Nanobody Mutations Against a Bacterial KTSC Domain-Containing Protein

The surface this nanobody covers on its target, a bacterial KTSC domain-containing protein, is mostly helical. It includes a tyrosine, two neighbouring cysteines and several polar and charged side chains.

Target sequence: MERYKNTGGNSGISFFETGTDYILVKFSDTARPYKYSYQKAGCCHVEKMKALARKGSGLNTYINQYVKDLYD

Starting nanobody: QVQLQESGGGLVQPGGSLRLSCAASGRTIRNNNMSWFRQAPGKEREFVAVAARGGDTKFYADSVQGRFTVSRDDAKNTVYLQMNSLKPEDTAVYYCAIEIRETGGYHRLYWGQGTQVTVSS

This is the structural model for those sequences.
Amino acid sequence: MERYKNTGGNSGISFFETGTDYILVKFSDTARPYKYSYQKAGCCHVEKMKALARKGSGLNTYINQYVKDLYD
Amino acid sequence: QVQLQESGGGLVQPGGSLRLSCAASGRTIRNNNMSWFRQAPGKEREFVAVAARGGDTKFYADSVQGRFTVSRDDAKNTVYLQMNSLKPEDTAVYYCAIEIRETGGYHRLYWGQGTQVTVSS
Repeated sequence: MERYKNTGGNSGISFFETGTDYILVKFSDTARPYKYSYQKAGCCHVEKMKALARKGSGLNTYINQYVKDLYD
Repeated sequence: QVQLQESGGGLVQPGGSLRLSCAASGRTIRNNNMSWFRQAPGKEREFVAVAARGGDTKFYADSVQGRFTVSRDDAKNTVYLQMNSLKPEDTAVYYCAIEIRETGGYHRLYWGQGTQVTVSS
């Protein structure tokens, strides 16, 4: 997994990993990563999350606003 | 049954431009996210751009940001990809896709047949 930069300073996300049709997000306070896939969350959400993950800010806010329960 | 037909591909020199079209039939696209993907030989199909339903939100892969523009015309049931400043690494088959939310809450992509774009000197 790749480390999430957390440039915003208040994110609960530690790591992420991207695949062709998914992103894995490792939250700091959980034992397992959460998978957000094209099938469950949709292509648009997943690709936006990948961009936010690479940017290192805004990912946790995005998840809470748009995809909170849309993990596999 | 939705069908997607891409057109506008071809051979172009580096630095050139192409405009792809994707005509949909069997379903209106107004309420669906429309996206472009591409697949180069020996590589996995990769995301290029999405025009979200409603037309207000567009998003691009990092590799094409600033060079490609996705747009949609819901009245014509068509989505477009304007490709500028083309590079040899843009050579691929380009696919249009429609994202449909299925019964049960999951999403499925339906694909067109693809159009070849070749960027070569």

All structures and binding changes here are computed for each variant, not measured. Numbering runs sequentially along each chain rather than by an antibody scheme. Every mutation is in the binder, either in its framework or in its binding loops, the CDRs. Each variant is made from and compared with the baseline, the best design so far.

1. Is Asn33 to Gly, in CDR1, a predicted upgrade or downgrade for binding? Result: Neither; a sideways move. Asn33 only grazes target Cys44, and glycine makes no steady contact, while binder Tyr106 picks up target Lys40. So light a touch seems dispensable. The baseline stays.

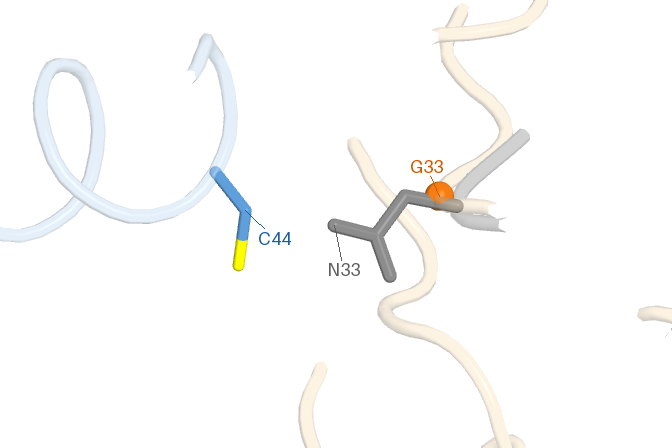
Asn33 to Gly near target Cys44, with the old side chain gray, the new one orange and target residues blue. Only one of the repeated predictions is pictured each time, with dashes for its possible hydrogen bonds; the description keeps to bonds found in a majority of the models.

2. Does Leu109 to Ile, in CDR3, raise, lower or preserve predicted binding? Result: It raises it. Leucine rests against target Tyr38; isoleucine keeps that contact and adds Cys43. Branching closer to the backbone probably fits this hydrophobic patch better. Ile109 joins the baseline.

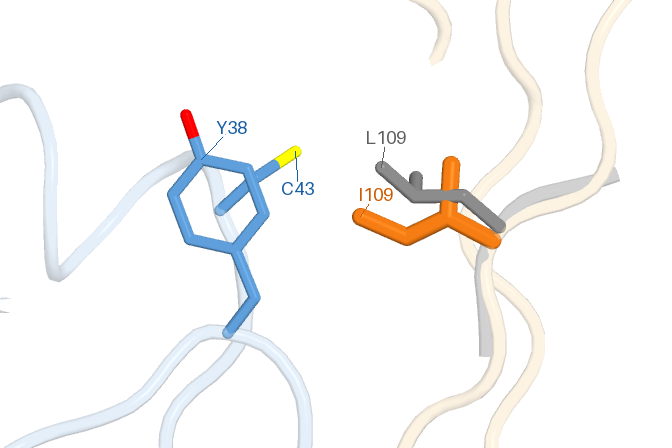
Leu109 to Ile with target Tyr38 and Cys43.

3. Would Glu99 to Tyr, in CDR3, make the modelled binding better or worse? Result: Much worse. Glu99 lies against target Gly42 and Cys43 and hydrogen-bonds to the Cys43 backbone. With tyrosine, no reliable complex emerges. A bulky ring is probably a poor substitute for a carboxylate so close to the target's main chain. The baseline stays.

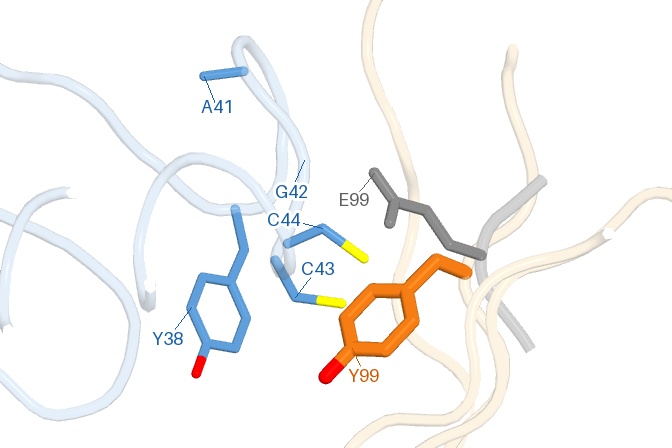
Glu99 to Tyr with target Gly42, Cys43 and Cys44.

4. What happens to predicted binding with Phe59 to Met, in CDR2? Result: It deteriorates sharply. The phenyl ring covers target Glu47, Lys48 and Ala51 along a helix, whereas the methionine variant cannot be placed with confidence. A flexible hydrophobic chain apparently cannot replace the flat ring. Phe59 stays.

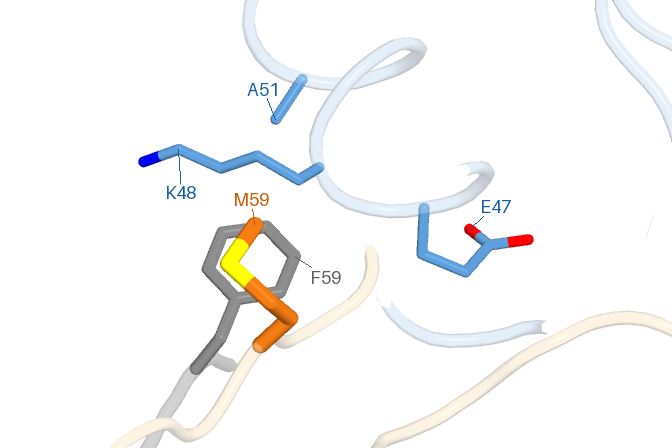
Phe59 to Met with target Glu47, Lys48 and Ala51.

5. Is Phe59 to Asp an expected upgrade or downgrade? Result: A large downgrade. The model again finds no dependable binding arrangement. Aspartate could in principle pair with target Lys48, but it gives up the ring's broad surface and may be repelled by target Glu47. Phe59 stays.

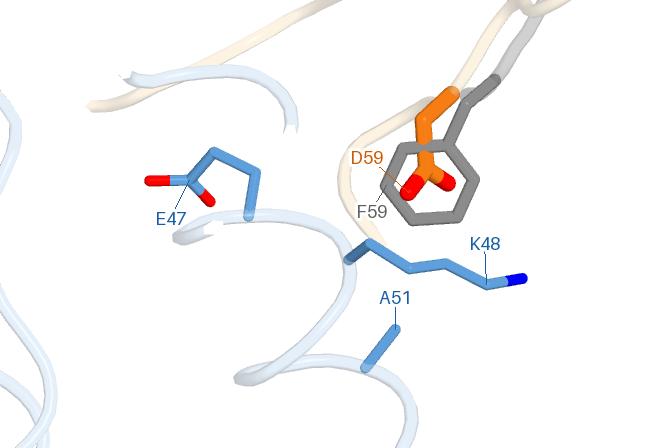
Phe59 to Asp with target Glu47, Lys48 and Ala51.

6. Does Tyr106 to Gln, in CDR3, raise, lower or preserve computed binding? Result: It roughly preserves it. Both residues lean on target Gln39, and glutamine adds a hydrogen bond to it. That bond may simply offset the loss of the ring. The baseline keeps Tyr106.

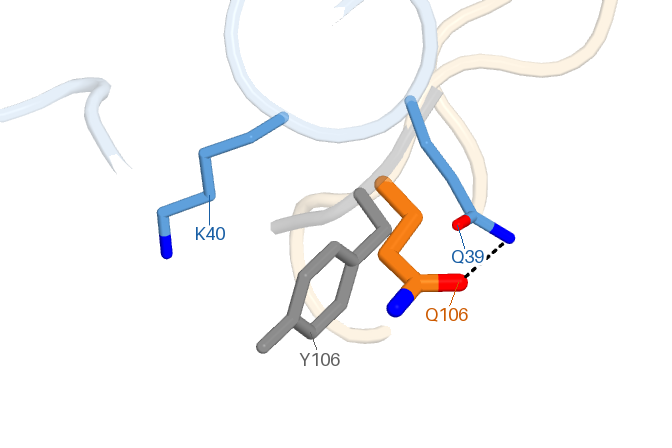
Tyr106 to Gln with target Gln39 and Lys40.

7. Would Glu99 to Gln make predicted binding better or worse? Result: Worse. Glutamine is nearly the same shape, yet the grip on target Gly42 and Cys43 gives way to an uncertain placement. This suggests that charge matters: Cys43 begins a helical stretch, where exposed backbone NH groups typically welcome a carboxylate. Glu99 stays.

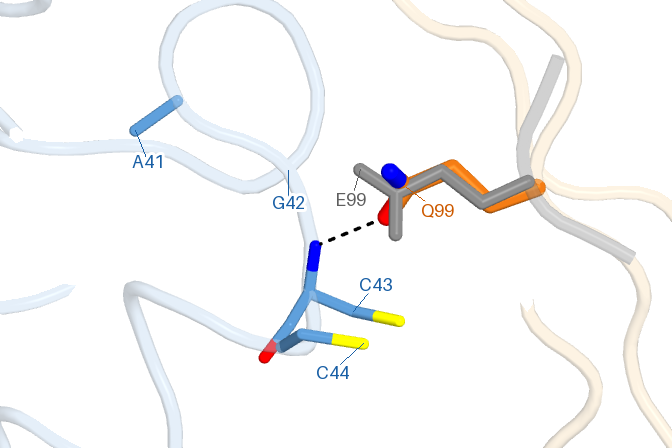
Glu99 to Gln with target Gly42, Cys43 and Cys44.

8. What happens to modelled binding with Ser35 to Glu, in CDR1? Result: It deteriorates greatly. Serine just brushes target Cys43, and with glutamate the complex is no longer predicted reliably. There is probably little room for a long, charged side chain beside the cysteines. Ser35 stays.

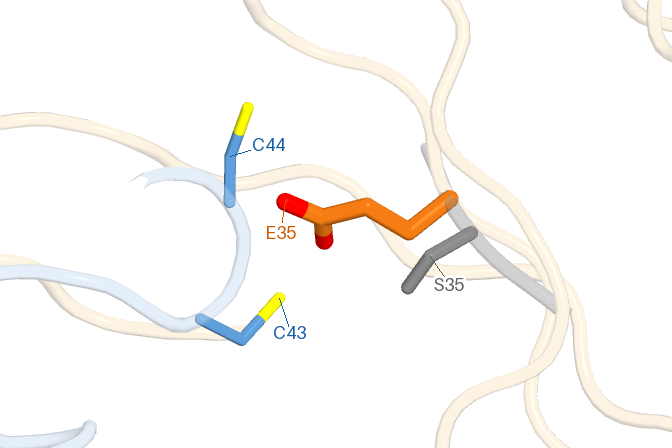
Ser35 to Glu with target Cys43 and Cys44.

9. Is Val50 to Gly in CDR2, together with Gly105 to Asn in CDR3, a predicted upgrade or downgrade? Result: A downgrade. Valine's firm contact with target Cys44 fades to a graze. Asn105 only skims target Gln39 and Lys40, where glycine skimmed Lys40. Binder Phe59 also loses target Glu47, and binder His107 loses Ala41 and Gly42. Uncovering Cys44 is a plausible cost, but the mutations are not tested separately. Neither is kept.

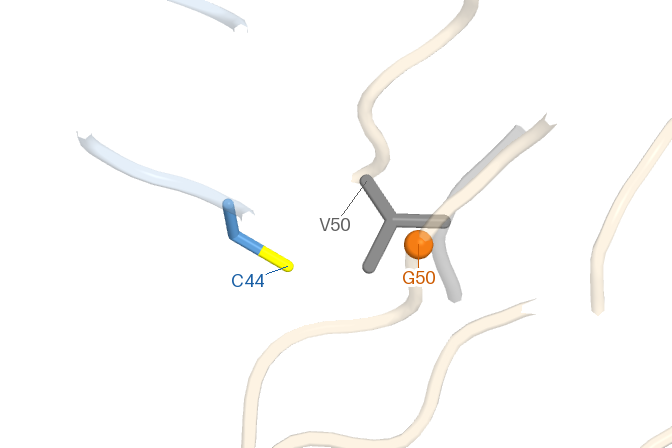
Val50 to Gly with target Cys44.

10. Does Ala52 to Tyr in CDR2, with His107 to Phe in CDR3, raise, lower or preserve predicted binding? Result: It raises it. Tyr52 lightly reaches target Cys44, where alanine had no steady contact. Phe107 keeps histidine's backbone-to-backbone hydrogen bond with target Gln39 and its contacts with Ala41 and Gly42, but no longer nestles against Gln39. These small shifts neither explain the gain clearly nor single out one mutation. Both enter the baseline.

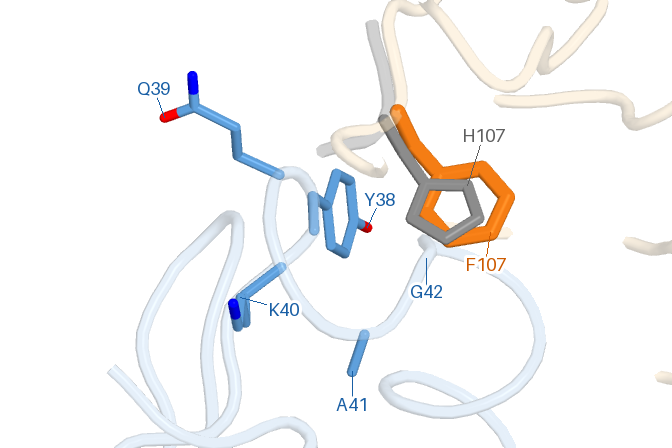
His107 to Phe with target Gln39, Ala41 and Gly42.

11. Would Glu99 to Asn with Phe107 to Asn make expected binding better or worse? Result: Worse. Asn99 retains the contact and backbone hydrogen bond with target Cys43 but loses Gly42. Asn107 adds hydrogen bonds to the backbone of target Gln39 and Lys40, and trades contact with Ala41 for Gln39. Extra hydrogen bonds thus guarantee nothing. Losing the charge at 99 would fit variant 7, though either mutation could contribute. Neither is kept.

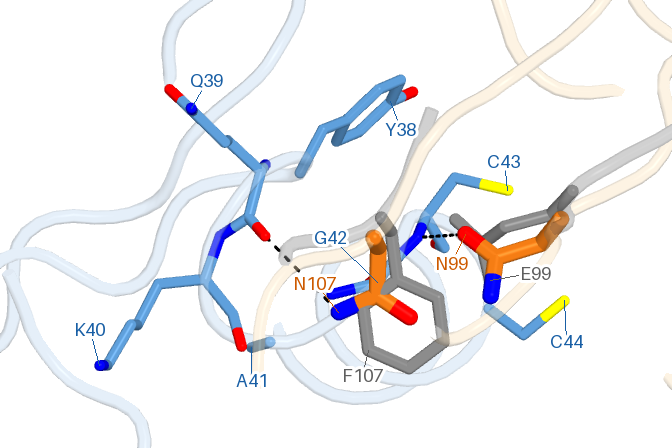
Phe107 to Asn and Glu99 to Asn with target Gln39, Lys40, Gly42 and Cys43.

12. What happens to predicted binding when the present baseline carries Glu99 to Tyr? Result: It deteriorates steeply, as in variant 3. Glutamate's hold on target Gly42 and Cys43 is again replaced by no trustworthy arrangement. Adding Tyr52 and Phe107 has apparently not eased the need for the carboxylate. Glu99 stays.

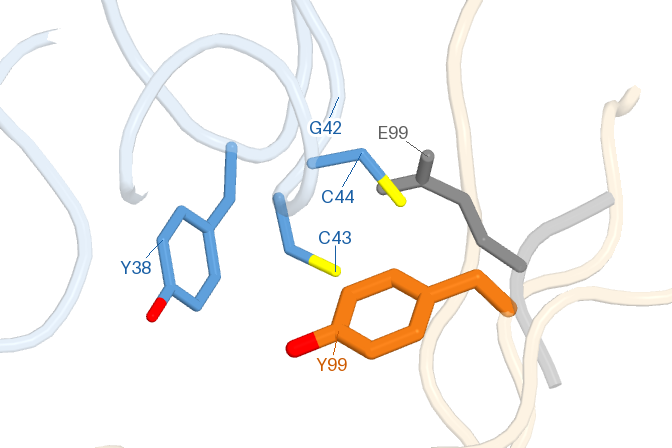
Glu99 to Tyr with target Tyr38, Gly42, Cys43 and Cys44.

13. Is Tyr106 to Asp a computed upgrade or downgrade? Result: An upgrade. Tyrosine only rests on target Gln39. Aspartate keeps that contact, hydrogen-bonds to Gln39, and meets target Lys40 in a salt bridge. Since glutamine made a hydrogen bond here without benefit, the charge pairing is the likely advantage. Asp106 joins the baseline.

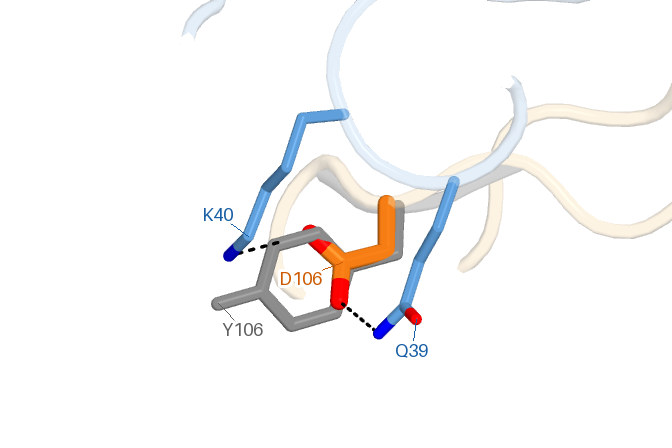
Tyr106 to Asp with target Gln39 and Lys40.

14. Does Ser35 to Pro raise, lower or preserve modelled binding? Result: It raises it. Serine grazes target Cys43 and Cys44, while proline sits firmly against Cys44, and binder Phe59 regains target Glu47. A compact, nonpolar ring probably suits the tight space that disfavored glutamate. Pro35 is carried forward.

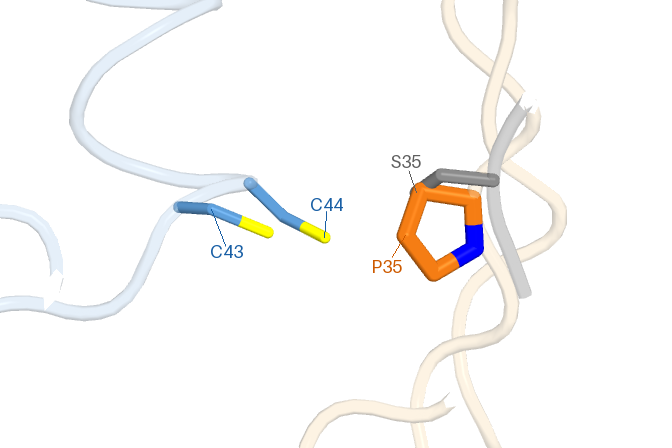
Ser35 to Pro with target Cys43 and Cys44.

15. Would Phe59 to Ile with Asp106 to Trp make predicted binding better or worse? Result: Far worse. Ile59 reaches only target Lys48, losing Glu47 and Ala51. Trp106 still touches target Gln39 and Lys40, but without the hydrogen bond or salt bridge. Binder Pro35 shifts from target Cys44 to Cys43, while binder Phe37 and Ile109 lose Cys43. Both mutations remove features favored earlier, so both may contribute. The baseline stays.

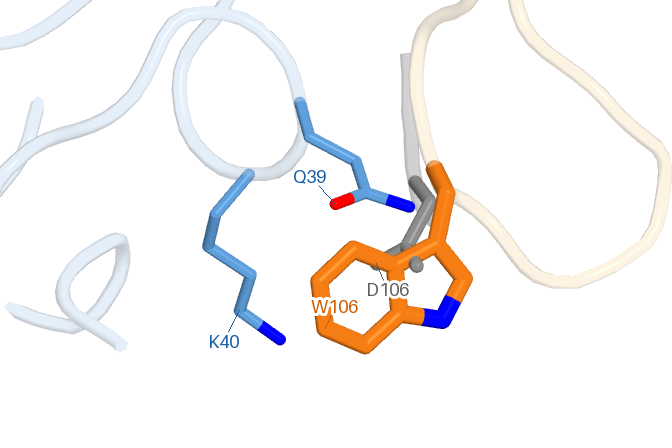
Asp106 to Trp with target Gln39 and Lys40.

16. What happens to expected binding with Gly104 to Ser and Phe107 to Ser, both in CDR3? Result: It improves. Position 104 has no steady target contact before or after. Ser107 keeps the backbone bond to target Gln39 but gives up the ring's contacts from Gln39 to Gly42. Binder Arg101 now hydrogen-bonds to the backbone of target Lys40 and Ala41, and binder Glu99 reaches Cys44. Binder Phe59 loses target Glu47, and binder Asp106 lies less snugly against Lys40. Removing the ring may make room for Arg101, though Ser104 could also reshape the loop. Both are kept.

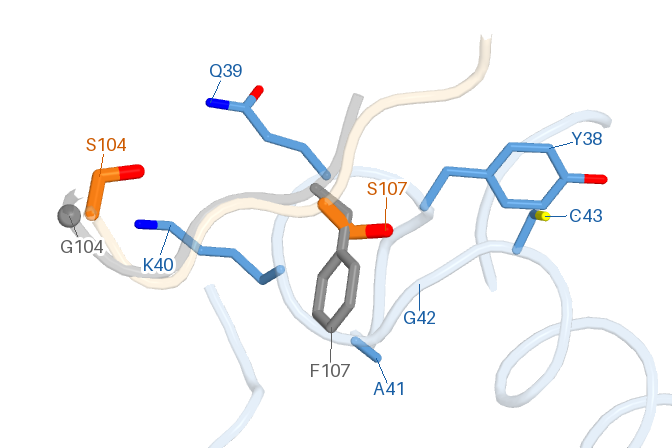
Phe107 to Ser and Gly104 to Ser with target Gln39, Lys40, Ala41 and Gly42.

17. Is Pro35 to Ser with Ser107 to Tyr a predicted upgrade or downgrade? Result: A large downgrade. Ser35 merely brushes the target cysteines. Tyr107 keeps the backbone bond and spreads over target Gln39 to Gly42, and binder Asp106 closes up to Lys40. However, binder Arg101 loses its bond to the Lys40 backbone, and binder Glu99 loses its contact and hydrogen bond with Cys44. The ring may crowd these neighbours, but removing proline probably costs something too. Neither is kept.

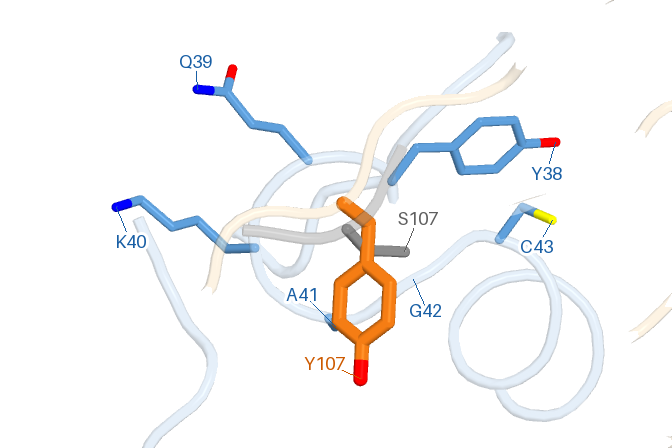
Ser107 to Tyr with target Gln39, Lys40, Ala41 and Gly42.

The best design overall is variant 16, predicted to bind far better than the start, with a confidently modelled interface. It carries Ser35 to Pro, Ala52 to Tyr, Gly104 to Ser, Tyr106 to Asp, His107 to Ser and Leu109 to Ile.

Final nanobody: QVQLQESGGGLVQPGGSLRLSCAASGRTIRNNNMPWFRQAPGKEREFVAVAYRGGDTKFYADSVQGRFTVSRDDAKNTVYLQMNSLKPEDTAVYYCAIEIRETSGDSRIYWGQGTQVTVSS

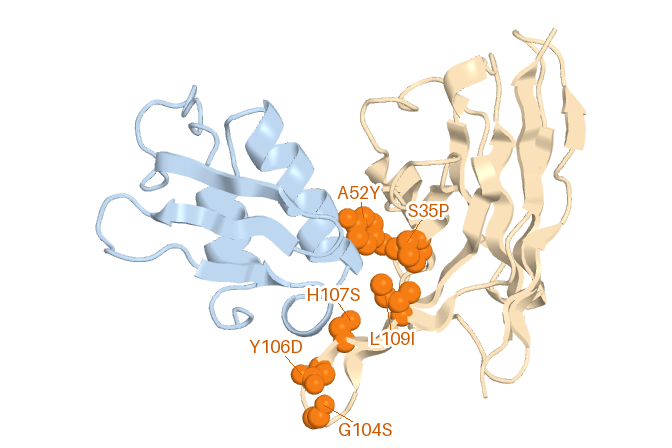
The final complex, with the target pale blue, the binder pale orange and side chains that differ from the start as orange spheres.

The predictions favor a binder that surrounds target Cys43 and Cys44 with close-fitting, nonpolar side chains: Pro35 and Val50 against Cys44, and Ile109 and framework Phe37 against Cys43 and Tyr38. They also favor two acidic anchors, Glu99 bonding to the backbone of both cysteines and Asp106 engaging target Gln39 and Lys40. Further along the target helix, the preference is for the flat ring of binder Phe59 over Lys48 and Ala51.

At binder position 107, the backbone bond to target Gln39 persists with every side chain tried. A small residue there accompanies the best prediction, in which binder Arg101 reaches the backbone of target Lys40 and Ala41, though that choice is never tested alone.

The predictions argue against replacing Glu99, even with glutamine, against giving up the ring at 59, and against a long, charged side chain at 35. Less certainly, they disfavor glycine at 50 and tryptophan at 106.